Q: The target is a DUF1896 domain-containing protein from Bacteroidia, possibly just one domain of it: MKQEKRTLSYYRLRLEVYLKDYHPQLLGDETFIRERSEAAAKTYEEAFLQDNPIGIAESMAMEVLLRGLHFSPYQFIKQIIDNEFANEVPAELSGKLSLLLLEHKEVKDTFDRYHPGDDFDEKPEYDRLYTELTGTIATVMEEHDLLKDILR

The starting design is a 66-residue minibinder: MSFYRWALRKLLASGFPPDTVYRMLLFIVWVKRQYRAGLIPRDTKVTNDELTEEQLELVREILKNA

Modelled complex:
Amino acid sequence: MKQEKRTLSYYRLRLEVYLKDYHPQLLGDETFIRERSEAAAKTYEEAFLQDNPIGIAESMAMEVLLRGLHFSPYQFIKQIIDNEFANEVPAELSGKLSLLLLEHKEVKDTFDRYHPGDDFDEKPEYDRLYTELTGTIATVMEEHDLLKDILR
Amino acid sequence: MSFYRWALRKLLASGFPPDTVYRMLLFIVWVKRQYRAGLIPRDTKVTNDELTEEQLELVREILKNA
């Protein structure tokens, strides 16, 4: 009981820290956070009970915790802003702008065509998405004054 | 203003259809990335089999300002 609560609290914290950096748009999804952290905690405890070394049990739990989350659309857009739009977008605002862009239909539609999974950074589609999103972001920024919206 | 937004404005003024403008913009992005990575010299006469010569002439003019 007490050990199970400490294990659950640990994986929940690990998930929240990861989401803050890599998927901040998911931080409000309480059901997702609870269910994923519970699954990871269960995985750890089952692996430990099967006499796996602690490092192996942790590795198995982390795989469950972060499955489908290794590609970050937030960080991908932020990278493009920092690399391609730095002369207009101060570095301290690129995260806020990335969050706004994630909600735009044109950006969502572009990500949906590529369906990026956990191994996406290993694929040639990575460079193609970068190029396409650079164009999409330029278009959205021209159609909408997003910097004005951030600075209000 | 960023180079890509300036380039987009030039392309929109051309009167080409929006889908064509977007494809031309993507080619400009790709070429500029090749220049930055040192993969092609900046004096390369770029070609693209999916664009007409008229479209390529405008792209090349825009790229002079990259």
């Amino acid at each position: 009981m007490k050990q199970e609560k400490r294990t659950l609290s640990y994986y929940r914290l690990r998930l929240e820290v990861y989401l803050k950096d890599y998927h901040p748009q998911l931080l409000g999804d309480e059901t997702f956070i609870r269910e994923r952290s519970e699954a990871a905690a269960k995985t750890y405890e089952e692996a430990f009970l099967q006499d796996n070394p602690i490092g192996i049990a942790e590795s198995m739990a982390m795989e469950v915790l972060l499955r489908g989350l290794h590609f970050s659309p937030y960080q991908f857009i932020k990278q493009i802003i920092d690399n391609e739009f730095a002369n207009e977008v101060p570095a301290e605002l690129s995260g806020k702008l990335s969050l706004l862009l994630l909600e735009h239909k044109e950006v969502k539609d572009t990500f949906d065509r590529y369906h990026p999974g956990d191994d996406f950074d290993e694929k040639p589609e990575y460079d193609r998405l970068y190029t396409e999103l650079t164009g999409t972001i330029a278009t959205v920024m021209e159609e909408h004054d997003l910097l004005k919206d951030i600075l209000r | 203003m960023s180079f890509y937004r300036w380039a987009l404005r030039k392309l929109l003024a051309s009167g080409f259809p929006p889908d064509t403008v977007y494809r031309m913009l993507l080619f400009i992005v790709w070429v500029k990335r090749q220049y930055r990575a040192g993969l092609i010299p900046r004096d390369t006469k770029v070609t693209n089999d999916e664009l007409t010569e008229e479209q390529l002439e405008l792209v090349r003019e825009i790229l002079k300002n990259a």

Where do they meet?

A: On a mostly helical target surface, where acidic residues such as Glu84, Glu88, Asp127 and Glu142 accompany a patch of small ones, including Thr131, Thr134, Gly135 and Thr139. The binder presents Ser2 from its opening loop, Tyr4, Arg5, Leu8 and Arg9 from helix 1, and Tyr22, Leu25, Leu26, Val29, Arg33 and Arg36 from helix 2. All structures and binding outcomes here are computed, and none is measured.

Q: The first round is Y22L+M24Q. How does it fare?

A: It is a far poorer predicted binder than the start, with no reliable placement on the target. Binder Tyr22 normally lies against target Gly135 and hydrogen-bonds to Thr136 and the Glu132 backbone, bonds that a leucine side chain cannot make. Binder Met24, also in helix 2, has no lasting target contact. Either mutation could be responsible, and neither is kept.

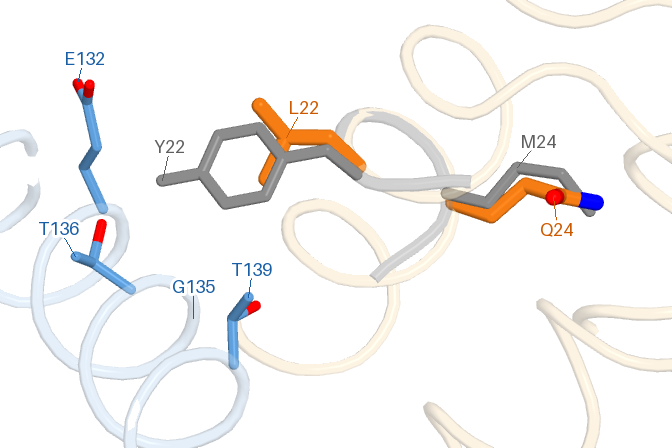
Y22L+M24Q overlaid on the earlier pose, with old side chains in gray, new ones in orange, and target Glu132, Gly135 and Thr136 in blue. In every panel, a dashed line is a polar contact in that particular model; the description keeps to bonds found in a majority of the models.

Q: What about K10Q+V29I?

A: It outperforms the start in silico and becomes the working design. Binder Ile29 rests on target Thr131 and Thr134 as valine does, and its extra carbon may fill that space more snugly. Position 10, in helix 1, has no consistent target contact before or after, but the gain cannot be assigned to either mutation alone.

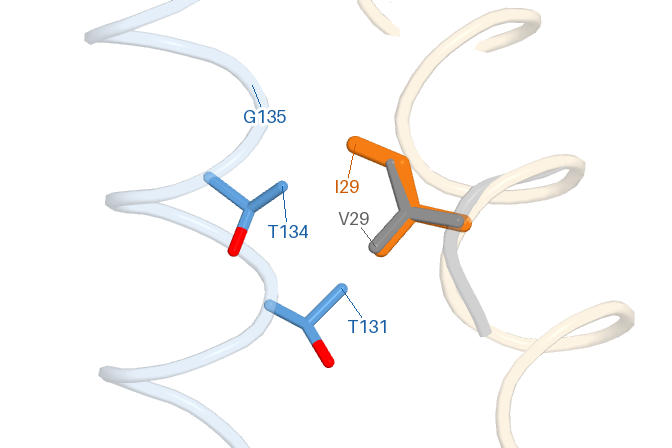
V29I beside target Thr131, Thr134 and Gly135.

Q: What does I29E do to that design?

A: It underperforms badly in silico, and no dependable pose emerges. Glutamate puts a charge where isoleucine nestles against the two target threonines, and shielding that charge from water is probably costly. Ile29 stays.

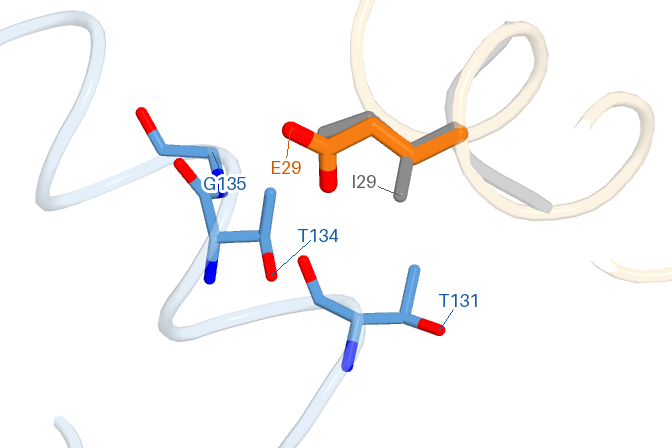
I29E overlaid on the earlier pose, near target Thr131, Thr134 and Gly135.

Q: And S2L?

A: It is a poorer predicted binder. Binder Ser2 touches target Phe85 and hydrogen-bonds to Glu88 through both side chain and backbone, whereas leucine merely leans on Glu88. Binder Arg5 and Leu25 also lose some packing. A new hydrogen bond from binder Tyr4 to target Glu84 apparently does not compensate, and serine remains.

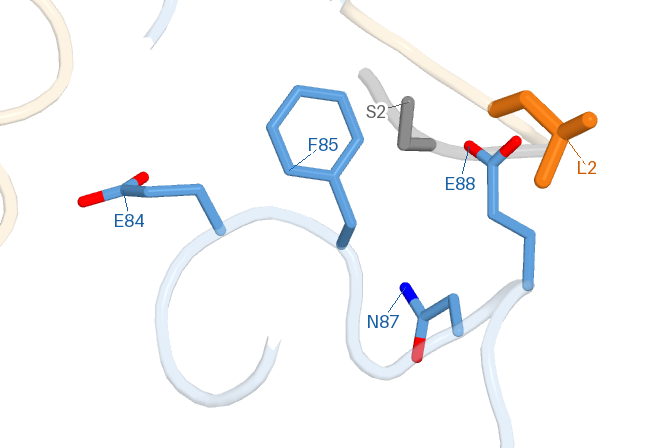
S2L with target Glu84, Phe85 and Glu88.

Q: How does Y22S turn out?

A: It performs about the same in silico, so the working design keeps tyrosine. Serine gives up the contacts with target Glu132, Gly135 and Thr136 at no clear cost. This suggests that losing them is not enough to explain the first round, and that a well-connected residue can be dispensable.

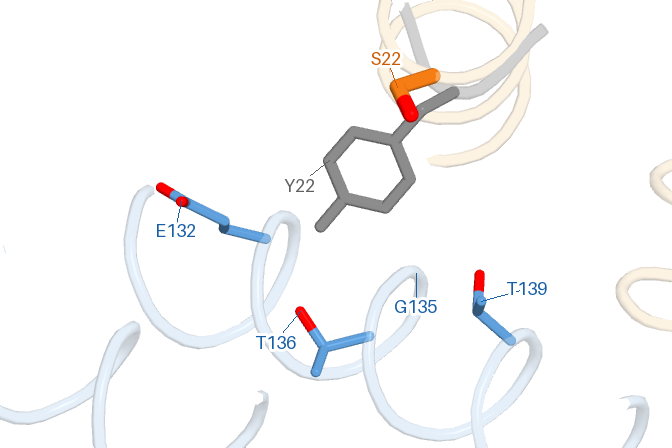
Y22S with target Glu132, Gly135 and Thr136.

Q: What happens with S2R?

A: It underperforms in silico and is dropped. Arginine might seem a natural partner for target Glu88, but it only rests against it, without a salt bridge. As with leucine, binder Tyr4 gains a bond to target Glu84, while serine's hydrogen bonds and Phe85 contact vanish and binder Arg5 loses some packing. Serine's small size and bonding geometry seem to matter more here than charge.

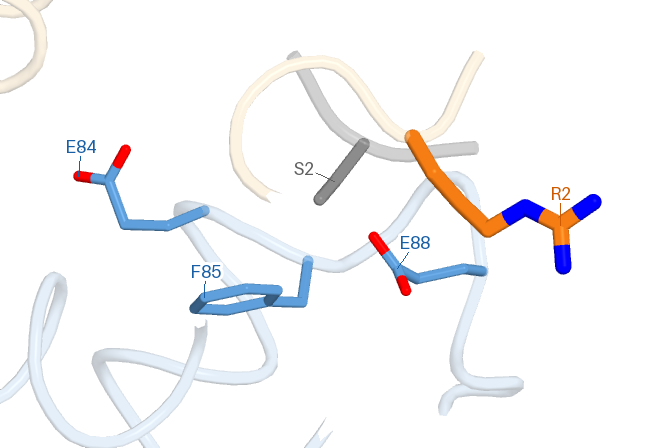
S2R beside target Glu84, Phe85 and Glu88.

Q: What comes of L8Q?

A: A much poorer predicted binder, with no trustworthy pose. Leu8, in binder helix 1, sits against target Thr139 and Glu142. Both have nonpolar carbons that leucine can cover, and glutamine's polar amide probably suits that role badly. With no accompanying mutation, the loss traces to position 8, which stays leucine.

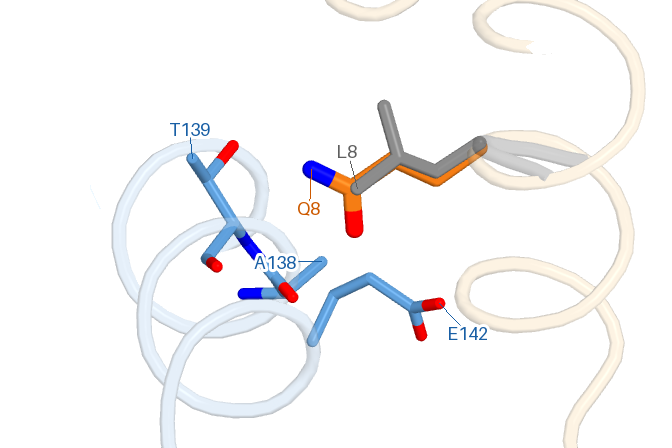
L8Q overlaid on the earlier pose, near target Ala138, Thr139 and Glu142.

Q: How about M1R+R5A?

A: The pair heavily underperforms in silico, leaving the binder's placement uncertain, and is discarded. Binder Met1, in the opening loop, only grazes target Glu88. Binder Arg5 forms salt bridges with target Glu88 and Glu142 and lies against Ala138 and Met141. Alanine has neither that charge nor that reach, making R5A the likelier cause, though this round does not isolate it.

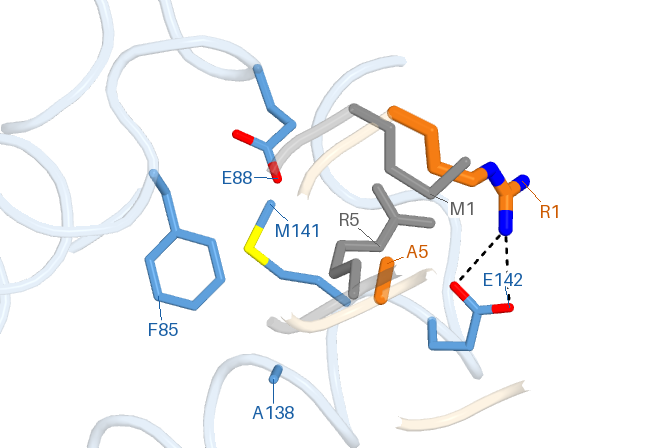
M1R+R5A with target Glu88, Ala138, Met141 and Glu142.

Q: And R5Y+I29H?

A: This is also a far poorer predicted binder without a reliable pose, so neither mutation is kept. Tyrosine cannot reproduce the salt bridges of binder Arg5, and histidine brings a polar ring to where Ile29 meets target Thr131 and Thr134. Either or both could account for the loss.

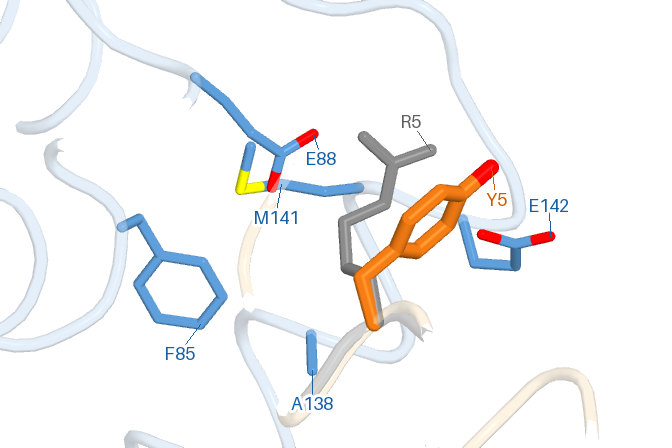
R5Y overlaid on the earlier pose, near target Glu88, Ala138, Met141 and Glu142.

Q: What is the result of L26K+R36W?

A: It underperforms by a wide margin in silico, with no settled placement, and is set aside. Both positions are in binder helix 2, where Leu26 contacts target Thr131 and Glu132, and Arg36 forms a salt bridge with target Glu84. Lysine adds charge at a packing position, and tryptophan replaces a charged partner with a bulky ring. Their effects cannot be separated.

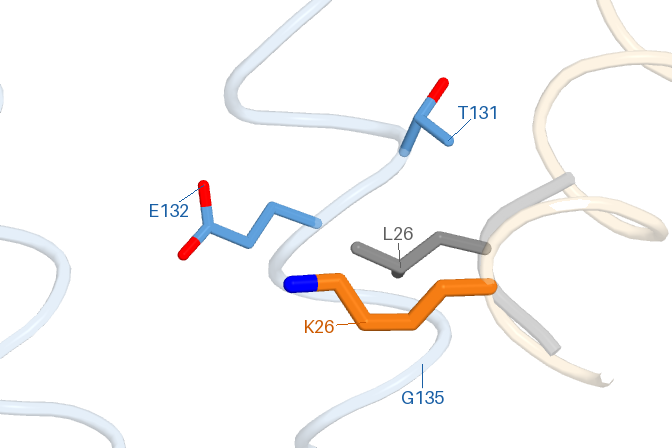
L26K beside target Thr131, Glu132 and Gly135.

Q: How does L12R fare?

A: It is a better predicted binder and joins the working design. Leu12, in binder helix 1, has no stable target contact, while arginine reaches target Glu143 and forms a salt bridge. That added pairing plausibly explains the gain, even though binder Leu25 loses its contact with target Gly135.

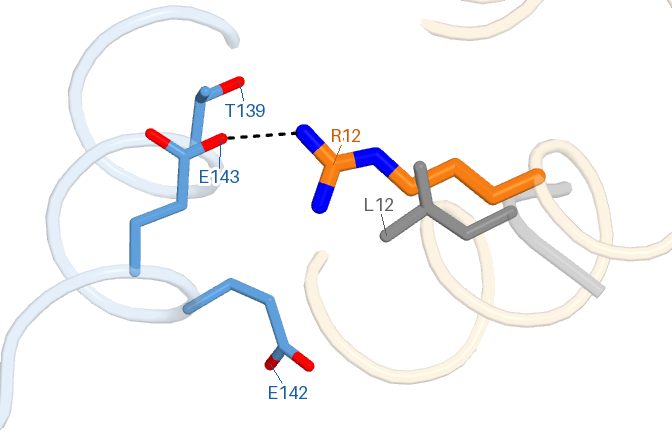
L12R with target Thr139, Glu142 and Glu143.

Q: What about L26V?

A: It outperforms the working design in silico and is carried forward. The shorter valine still touches target Glu132 but no longer Thr131, and binder Leu25 regains target Gly135. Because glycine has no side chain, a helix can approach it closely, and less bulk at position 26 may help helix 2 settle there.

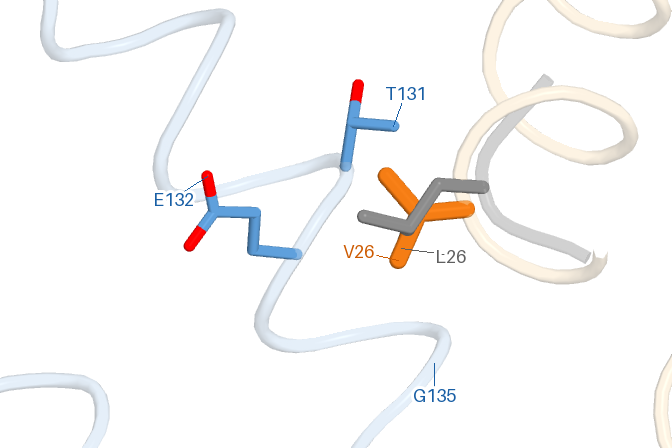
L26V beside target Thr131, Glu132 and Gly135.

Q: What does Y4F+R9Y do?

A: It gives a much poorer predicted binder and is dropped. In binder helix 1, Phe4 preserves tyrosine's packing against target Glu84 and Thr134, but Tyr9 loses both the salt bridge and the packing that arginine has with target Glu142. The contacts point toward R9Y, although removing the hydroxyl at position 4 may contribute.

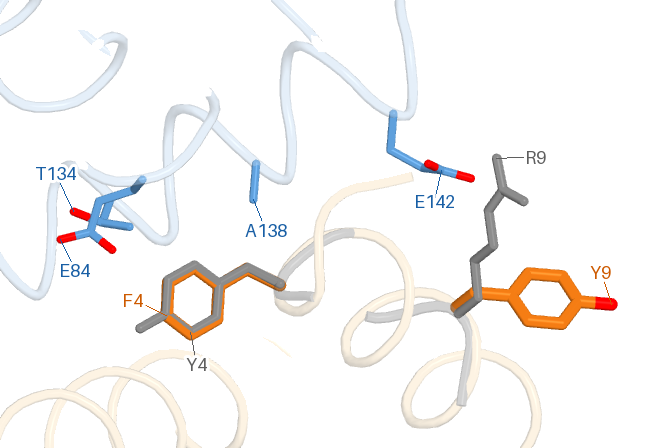
Y4F+R9Y with target Glu84, Thr134 and Glu142.

Q: And L39K?

A: It is roughly level with the working design in silico and is not adopted. Position 39 lies in a binder loop, and neither side chain holds a contact with the target. Adding positive charge without a partner seems to offer little, even against an acidic site.

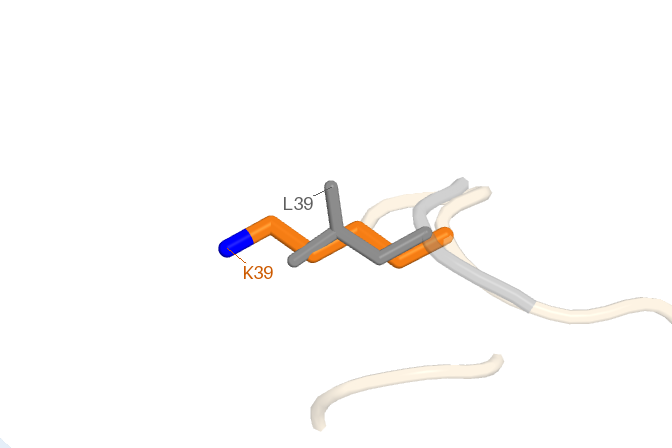
L39K, with no target residue near enough to be drawn.

Q: How does R9M turn out?

A: It underperforms in silico, so Arg9 stays. Methionine still lies against target Glu142 but cannot form the salt bridge. Since the packing survives, arginine's charge is probably what matters at this position.

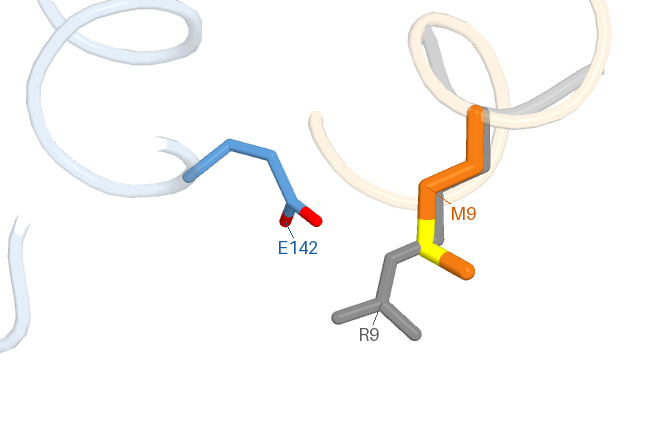
R9M beside target Glu142.

Q: What happens with R5V?

A: It is a poorer predicted binder and is not kept. Valine touches target Glu142, but the salt bridges to Glu88 and Glu142 disappear, along with the packing against Ala138 and Met141. This single mutation supports the inference that binder position 5 needs length and positive charge.

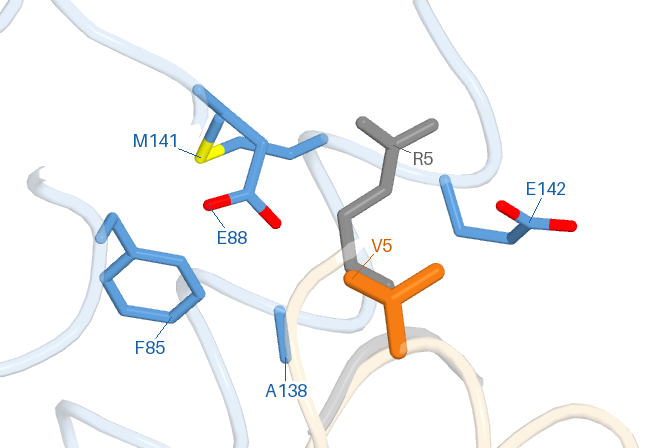
R5V with target Glu88, Ala138, Met141 and Glu142.

Q: What about Y22K?

A: It underperforms in silico, and Tyr22 remains. Lysine loses the contacts with target Glu132, Gly135 and Thr136, but so does serine, which is tolerated. The contacts therefore do not explain the difference, though lysine's charge or length may be unwelcome here.

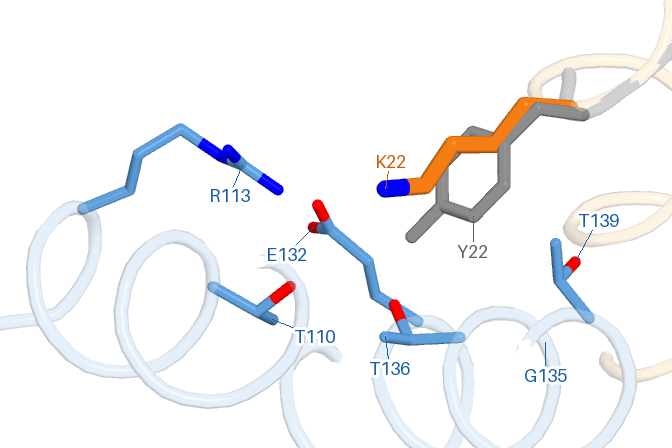
Y22K with target Thr110, Arg113, Glu132, Gly135 and Thr136.

Q: Which design is best overall?

A: The one carrying K10Q+L12R+L26V+V29I. It is a far better predicted binder than the start, with a confidently modelled interface.

Its sequence is: MSFYRWALRQLRASGFPPDTVYRMLVFIIWVKRQYRAGLIPRDTKVTNDELTEEQLELVREILKNA

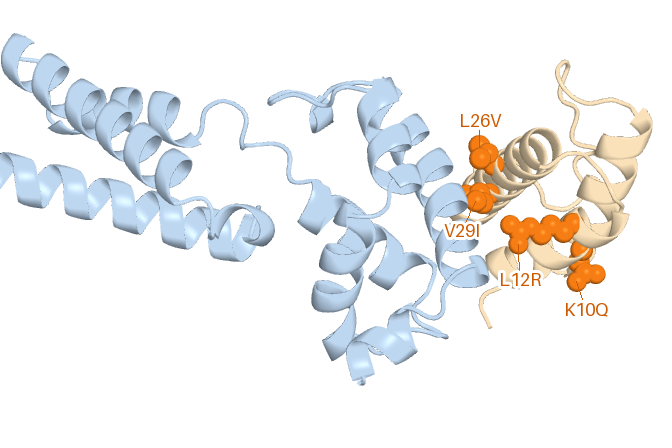
The final complex, with the target in pale blue, the binder in pale orange and the K10Q+L12R+L26V+V29I side chains as orange spheres.

Q: So what does this target want from a binder?

A: The predictions favor arginines placed to reach particular acidic residues: binder Arg5 for target Glu88 and Glu142, Arg9 for Glu142, and Arg12 for Glu143. They also favor nonpolar side chains over the threonine-rich patch, with binder Leu8 on target Thr139, Ile29 on Thr131 and Thr134, and a compact valine at binder position 26. At position 2, they prefer a small, hydrogen-bonding serine next to target Glu88.

Binder Arg33 and Arg36 pair with target Asp127 and Glu84 respectively, and binder Tyr4 and Leu25 add packing, but none of these is mutated alone, so their importance is uncertain. Binder position 22 accepts tyrosine or serine more readily than lysine.

The predictions argue against a polar residue like glutamine at position 8, a negative charge at 29, larger side chains at 2, and uncharged replacements for the arginines at 5 and 9.